Tuning a nanobody against a Nocardia SnoaL-like protein

The target is a SnoaL-like domain-containing protein from Nocardia, and the sequence used here may be just one domain of it. The site is a mostly helical surface with a loop at its edge.

Target sequence: MGTTPIEPRALTEREIGVVTRLLSAGAAGSADYLAQIPSARIIATWGAGSPSVDVVVSAASATASGVTDGIFASGGVTDRAGAPIGEVMLWVEHGRLSAIEYAWYTDARPTSLPDPAQIEV

The binder is a 126-residue nanobody that starts as: QVQLVESGGGLVQAGGSLRLSCAASGNFAEVVIVGWYRQTPGSQRELVATIVYINGRQAGNTNYVDSVKGRFTISGDNAKNTVYLQMSSLKPEDTAVYYCNLYQVDIDTVSVGDYWGQGTQVTVSS

Predicted starting complex, target first:
């Protein structure tokens, strides 16, 4: 799936909530990534209308140390009945937030990230 | 809501020290990110240092922009709801208005607060 560049924008409250939920689980390095949220920007979506996005953080921001690139944190997503409906993943690269990914198990692609309360951490 | 009051700025000779304070009051969310920023005329505000709290306890390490590492220290006093910026080995280049920022996320309601103080002038004479 290709990416669709957009006019750079701040994270929405939903995007912030998902990232914060994943990071509040307390893995080593999470606080460094939390500190990046205020300056983080969305620069692309993973296809038109996709809730999955590319993130950039200012080069002047402090970087997280001691962590490898890739999926830093993830959580399963459930509906009201507790059935699994997807998974969210927080990607990092060179000590910076780099993407929010929502993988879904439902028939249709969701148009927004899940409610943070639906994410199991 | 959150209110921030900065204090501690002033005039100091190069090589000197100052301690800035940011007293916070109001209702705090589960995740609180406090930053010191600075701004010179004609420039954007730049981040100087950050400290993160989760449920009122400092999470992880403090972070600094490279130009102040080893000279500035951010710290907090939970009993006073106050965050400090201890500045030492000050240089004329550190002259700016310093702002405290409190950015918070209520995980349960998915709400964000982004609060700024009025700023405090720091002037470093050569």

Numbering runs sequentially along each chain and follows no antibody scheme. All structures and binding changes here are computational predictions, not laboratory observations.

At the start, the binder's CDR1 residues V31 and I33 lie across target T20, L34 and P38. In CDR2, V52 and I54 cover the stretch from target A31 to A35. CDR3 reaches target E13, I16, T20, R21, I37, P38 and P116, while framework N63 meets target A62. Each variant is made from the best design so far, the incumbent.

The first variant combines T50->L and V52->Y in CDR2, and its predicted grip on the target is far looser than before. In the incumbent, T50 only grazes target A35, while V52 nestles against A31, L34 and A35. The variant cannot be placed reliably on the target. The larger side chains may crowd this helix, but neither change can be blamed alone. Both are dropped.

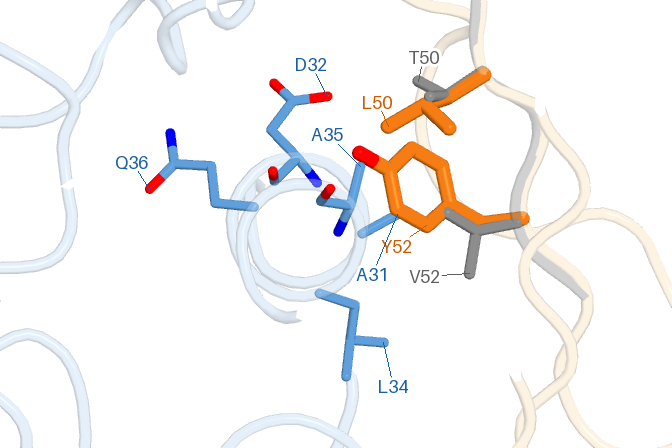
T50->L and V52->Y are overlaid on the earlier pose, with old side chains gray, new ones orange, and target A31, D32, L34, A35 and Q36 blue. Dashes in these pictures mark polar contacts in a single prediction; the discussion ignores those that don't recur across predictions.

Next come V52->E in CDR2 and V112->I in CDR3. Predicted affinity worsens sharply. The original valines rest on target A31, L34 and A35 and on target E13 and I16, respectively, and no dependable complex emerges without them. Burying a charge at position 52 seems the likelier problem, though the pairing leaves that unproven. The starting design stays.

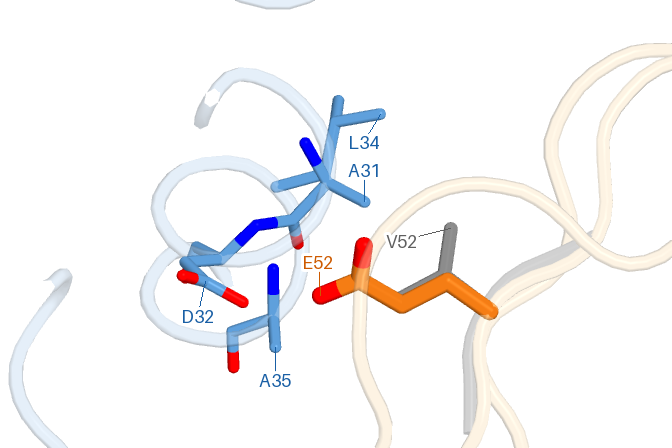
V52->E is overlaid on the earlier pose beside target A31, D32, L34 and A35.

Engineered into the incumbent, V31->M in CDR1 loosens predicted binding. Methionine keeps valine's contacts with target T20 and L34 and also reaches S24, while binder I33 picks up target A35. However, binder V52, I107 and V112 lose touch with target L34, T20 and E13, respectively. The longer side chain may gain its reach at the expense of the wider fit, and it is not kept.

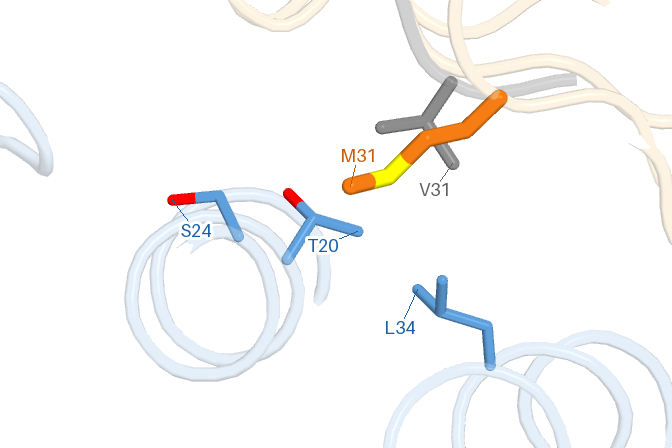
V31->M is shown with target T20, S24 and L34.

If I33->R in CDR1 and Y103->N in CDR3 are built into this binder, the target is expected to find it a much looser partner. Both original residues lean on target P38, with I33 also touching L34 and Y103 touching I37. The variant has no trustworthy pose to inspect. Facing this nonpolar patch with charged and polar groups plausibly costs packing, and both changes are discarded.

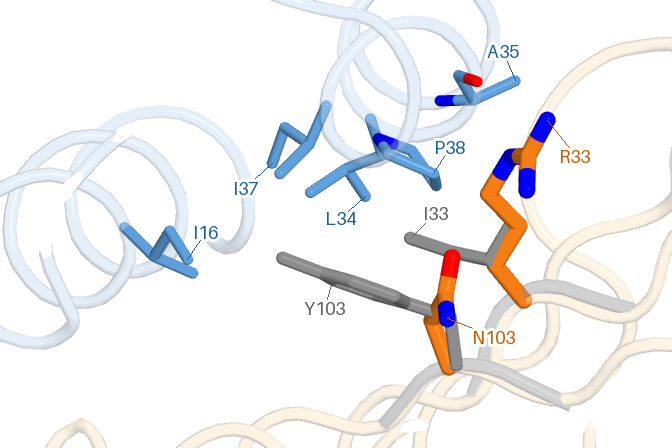
I33->R and Y103->N are overlaid on the earlier pose near target L34, A35, I37 and P38.

In terms of computed binding, V112->P in CDR3 is a step backward from the incumbent. Proline touches target E13 and I16 just as valine does, while binder I107 shifts from target T20 to S24. The local contacts do not explain the loss, although proline's constrained backbone could be reshaping the loop. Valine stays.

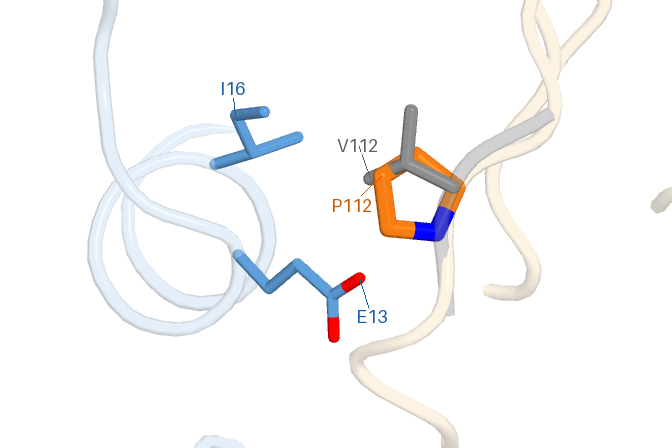
V112->P is shown with target E13 and I16.

With V110->Y in CDR3, the binder is predicted to hold the target more tightly. Valine reaches only target P116, whereas tyrosine keeps that contact and extends across G17, T20 and R21. Glycine leaves an open spot on a helix surface, which a broad ring may be well suited to cover. Elsewhere, binder N61 gains a backbone hydrogen bond to target D32, although binder V31 and I107 let go of target T20, and binder V52 of target L34. This variant becomes the incumbent.

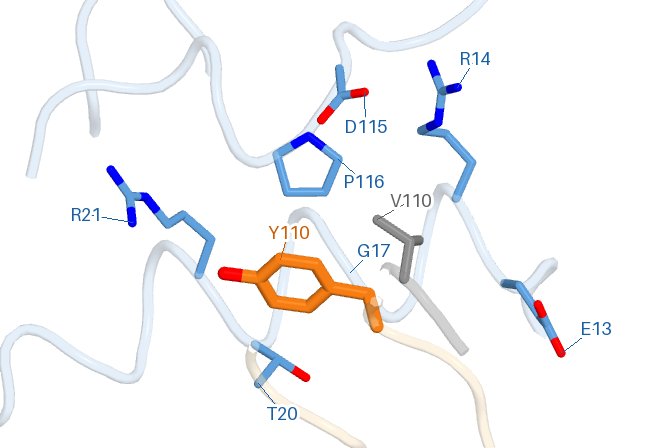
V110->Y is shown with target G17, T20, R21 and P116.

The Y110->R variant's modelled grip is far looser than the incumbent's. The ring that covered target G17, T20, R21 and P116 is gone, and no convincing arrangement replaces it. Arginine has length to spare, but it is flexible and would bring a positive charge near target R21, either of which could hurt. Y110 is retained.

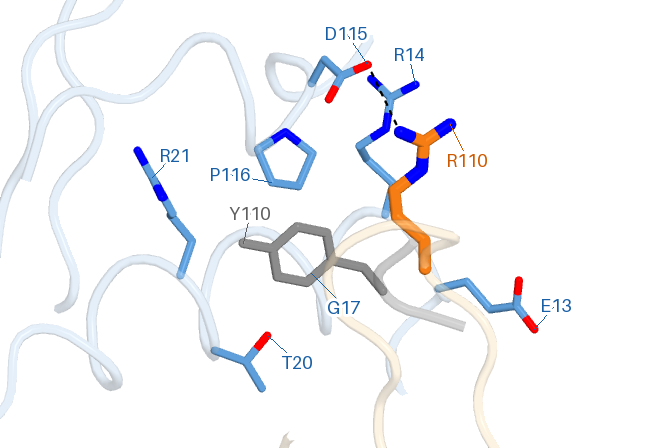
Y110->R is shown with target G17, T20, R21 and P116.

Back in CDR1, the change is V31->A. Predicted affinity falls steeply. Valine rests on target L34, while alanine makes no lasting contact with the target. Binder I33 gains target A35 and binder N61 gains a hydrogen bond to target D32, but these apparently do not compensate. Alanine seems too short for the position, so valine remains.

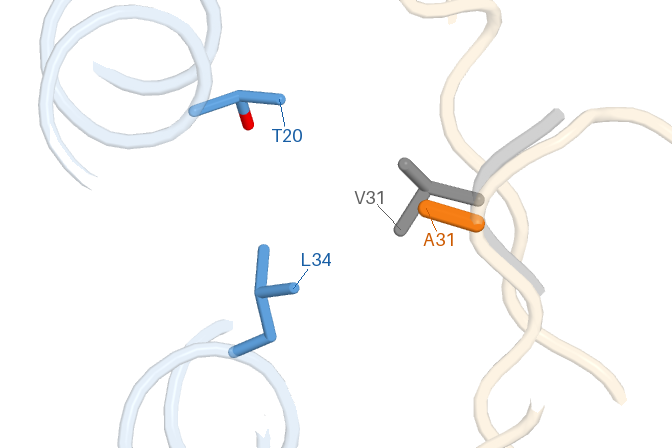
V31->A is shown with target T20 and L34.

Introduced on its own, V52->K in CDR2 greatly weakens predicted binding. The incumbent's valine sits against target A31 and A35, and the lysine variant finds no reliable placement. Alanine side chains offer nothing to balance a charge, so lysine would probably pay to shed its water and get little back. The change is dropped.

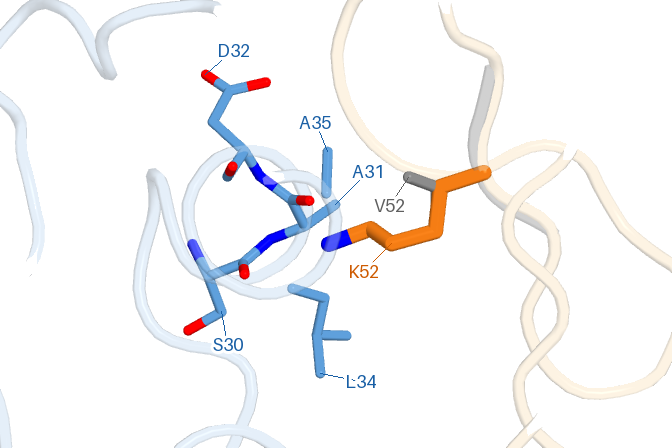
V52->K is overlaid on the earlier pose beside target A31, D32, L34 and A35.

Given V31->F and Y103->N together, the binder is expected to be a far looser partner. V31 normally meets target L34, and Y103 meets I37 and P38, but the variant's pose is too uncertain to yield contacts. Phenylalanine may be too bulky, or asparagine too small and polar. Y103->N has now appeared in two large losses, always with another change, so its own cost is unknown. The incumbent stands.

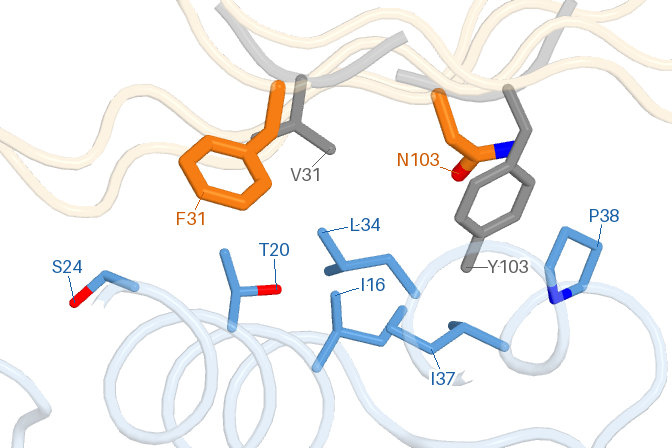
V31->F and Y103->N are shown with target T20, L34, I37 and P38.

For predicted binding, Y103->H in CDR3 is neither a gain nor a loss. Histidine stays on target P38 but gives up tyrosine's contact with I37. This suggests that a flat ring against the proline supplies much of what the position needs. With no advantage to switching, tyrosine stays.

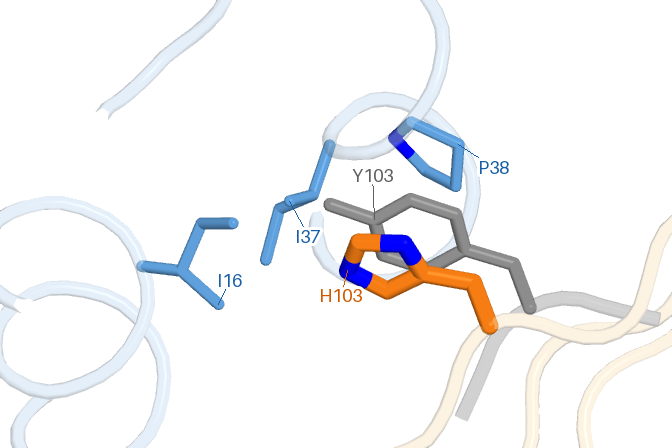
Y103->H is shown with target I16, I37 and P38.

Once Y110->N is made, the binder holds the target more loosely in the model. Asparagine touches target P116 but no longer covers G17, T20 or R21. Binder V31 and V52 recover target T20 and L34, respectively, and binder N61 loses its backbone hydrogen bond to target D32. This largely undoes the rearrangement that came with tyrosine, supporting the idea that the ring's coverage matters. Y110 is kept.

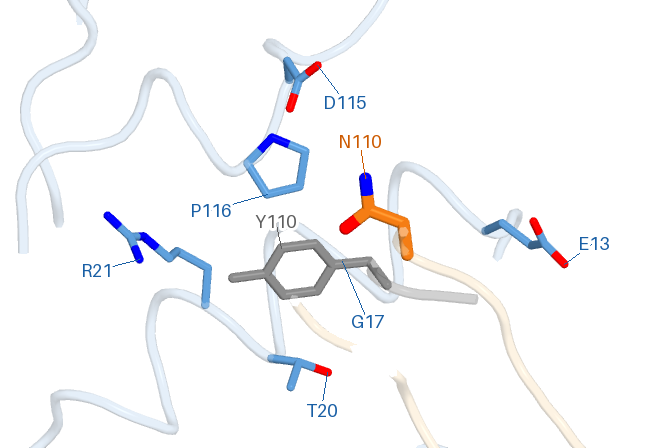
Y110->N is shown with target G17, T20, R21 and P116.

The V105->I variant, altered in CDR3, has a tighter predicted grip than the incumbent. Both side chains sit on target I16 and T20, so the extra carbon may simply fill the same space more snugly. Binder I33 also gains target A35, and binder N61 gains a hydrogen bond to target D32. Those same gains accompanied V31->A, so they are no guarantee of improvement. I105 is carried forward alongside Y110.

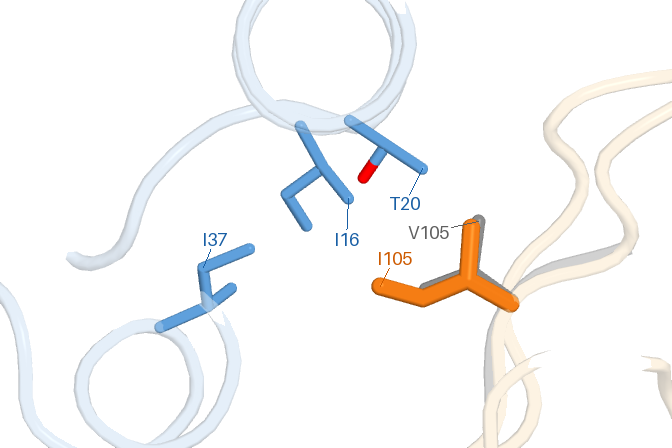
V105->I is shown with target I16, T20 and I37.

Engineered into this incumbent, V31->I in CDR1 and V52->I in CDR2 tighten predicted binding. Binder position 31 keeps its contact with target L34. Position 52, which by now touches only target A35, spreads over A31, L34 and A35. Binder I54 gains target A31, while binder I33 loses target L34 and framework L47 loses target S61. Isoleucine adds a little bulk while keeping valine's branching near the backbone, which may suit this close fit. The contacts change more at position 52, but the credit belongs to the pair, and both are adopted.

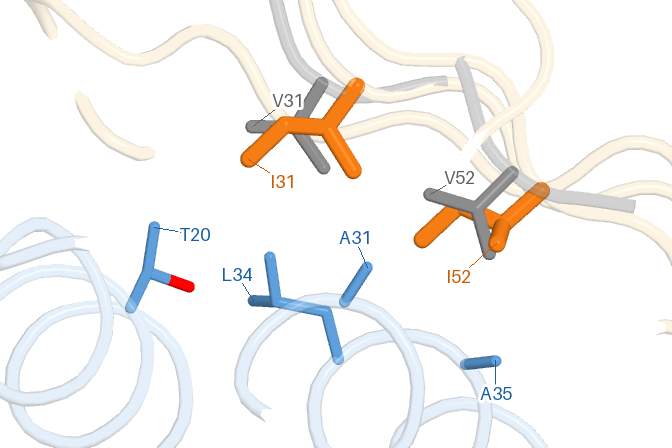
V31->I and V52->I are shown with target T20, A31, L34 and A35.

If I33->V is built into CDR1, the target is expected to find the binder an essentially unchanged partner. Valine touches target A35 and P38 as isoleucine does, though binder V112 slips off target E13. The extra carbon seems dispensable here, but removing it brings no gain, so I33 stays.

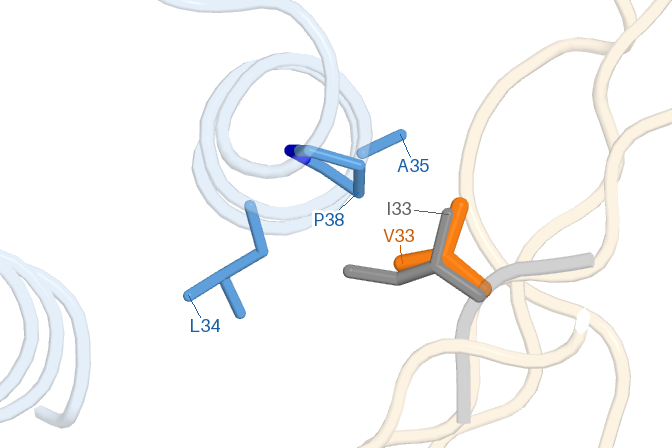
I33->V is shown with target L34, A35 and P38.

The best design overall carries V31->I, V52->I, V105->I and V110->Y. It is predicted to bind far better than the starting nanobody, and its interface is modelled with confidence.

Final sequence: QVQLVESGGGLVQAGGSLRLSCAASGNFAEIVIVGWYRQTPGSQRELVATIIYINGRQAGNTNYVDSVKGRFTISGDNAKNTVYLQMSSLKPEDTAVYYCNLYQIDIDTYSVGDYWGQGTQVTVSS

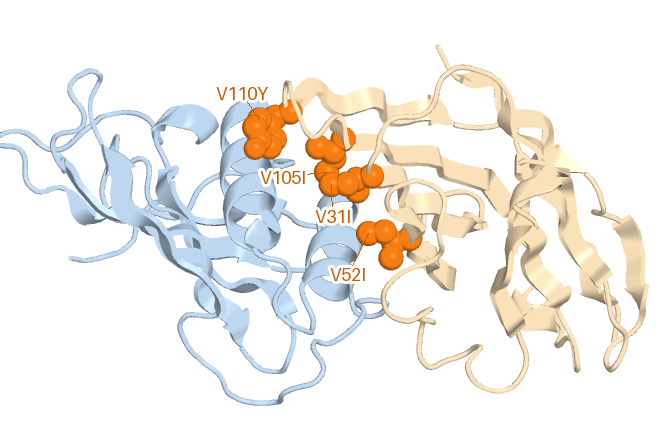
The final complex shows the target in pale blue and the binder in pale orange, with side chains that differ from the start as orange spheres.

What the predictions favor against this target is closely fitted, mostly nonpolar packing along its helices. Branched hydrophobic side chains suit binder position 31 against target L34, position 52 against A31, L34 and A35, and position 105 against I16 and T20. The best design has isoleucine at all three, although those at 31 and 52 were only tested together. At binder position 33, either isoleucine or valine serves against target A35 and P38.

Rings are favored at two binder positions: tyrosine at 110, spanning target G17, T20, R21 and P116, and tyrosine or histidine at 103, against target P38. Around this core, framework N61 and N63 form hydrogen bonds to target D32 and the backbone of target S61, though neither binder residue was varied.

The predictions argue against a charge at binder position 52, arginine or a small side chain at 110, proline at 112, and either shrinking position 31 to alanine or lengthening it to methionine. They favor a broad ring where there is open surface to cover, and only small additions of nonpolar bulk where the fit is already close.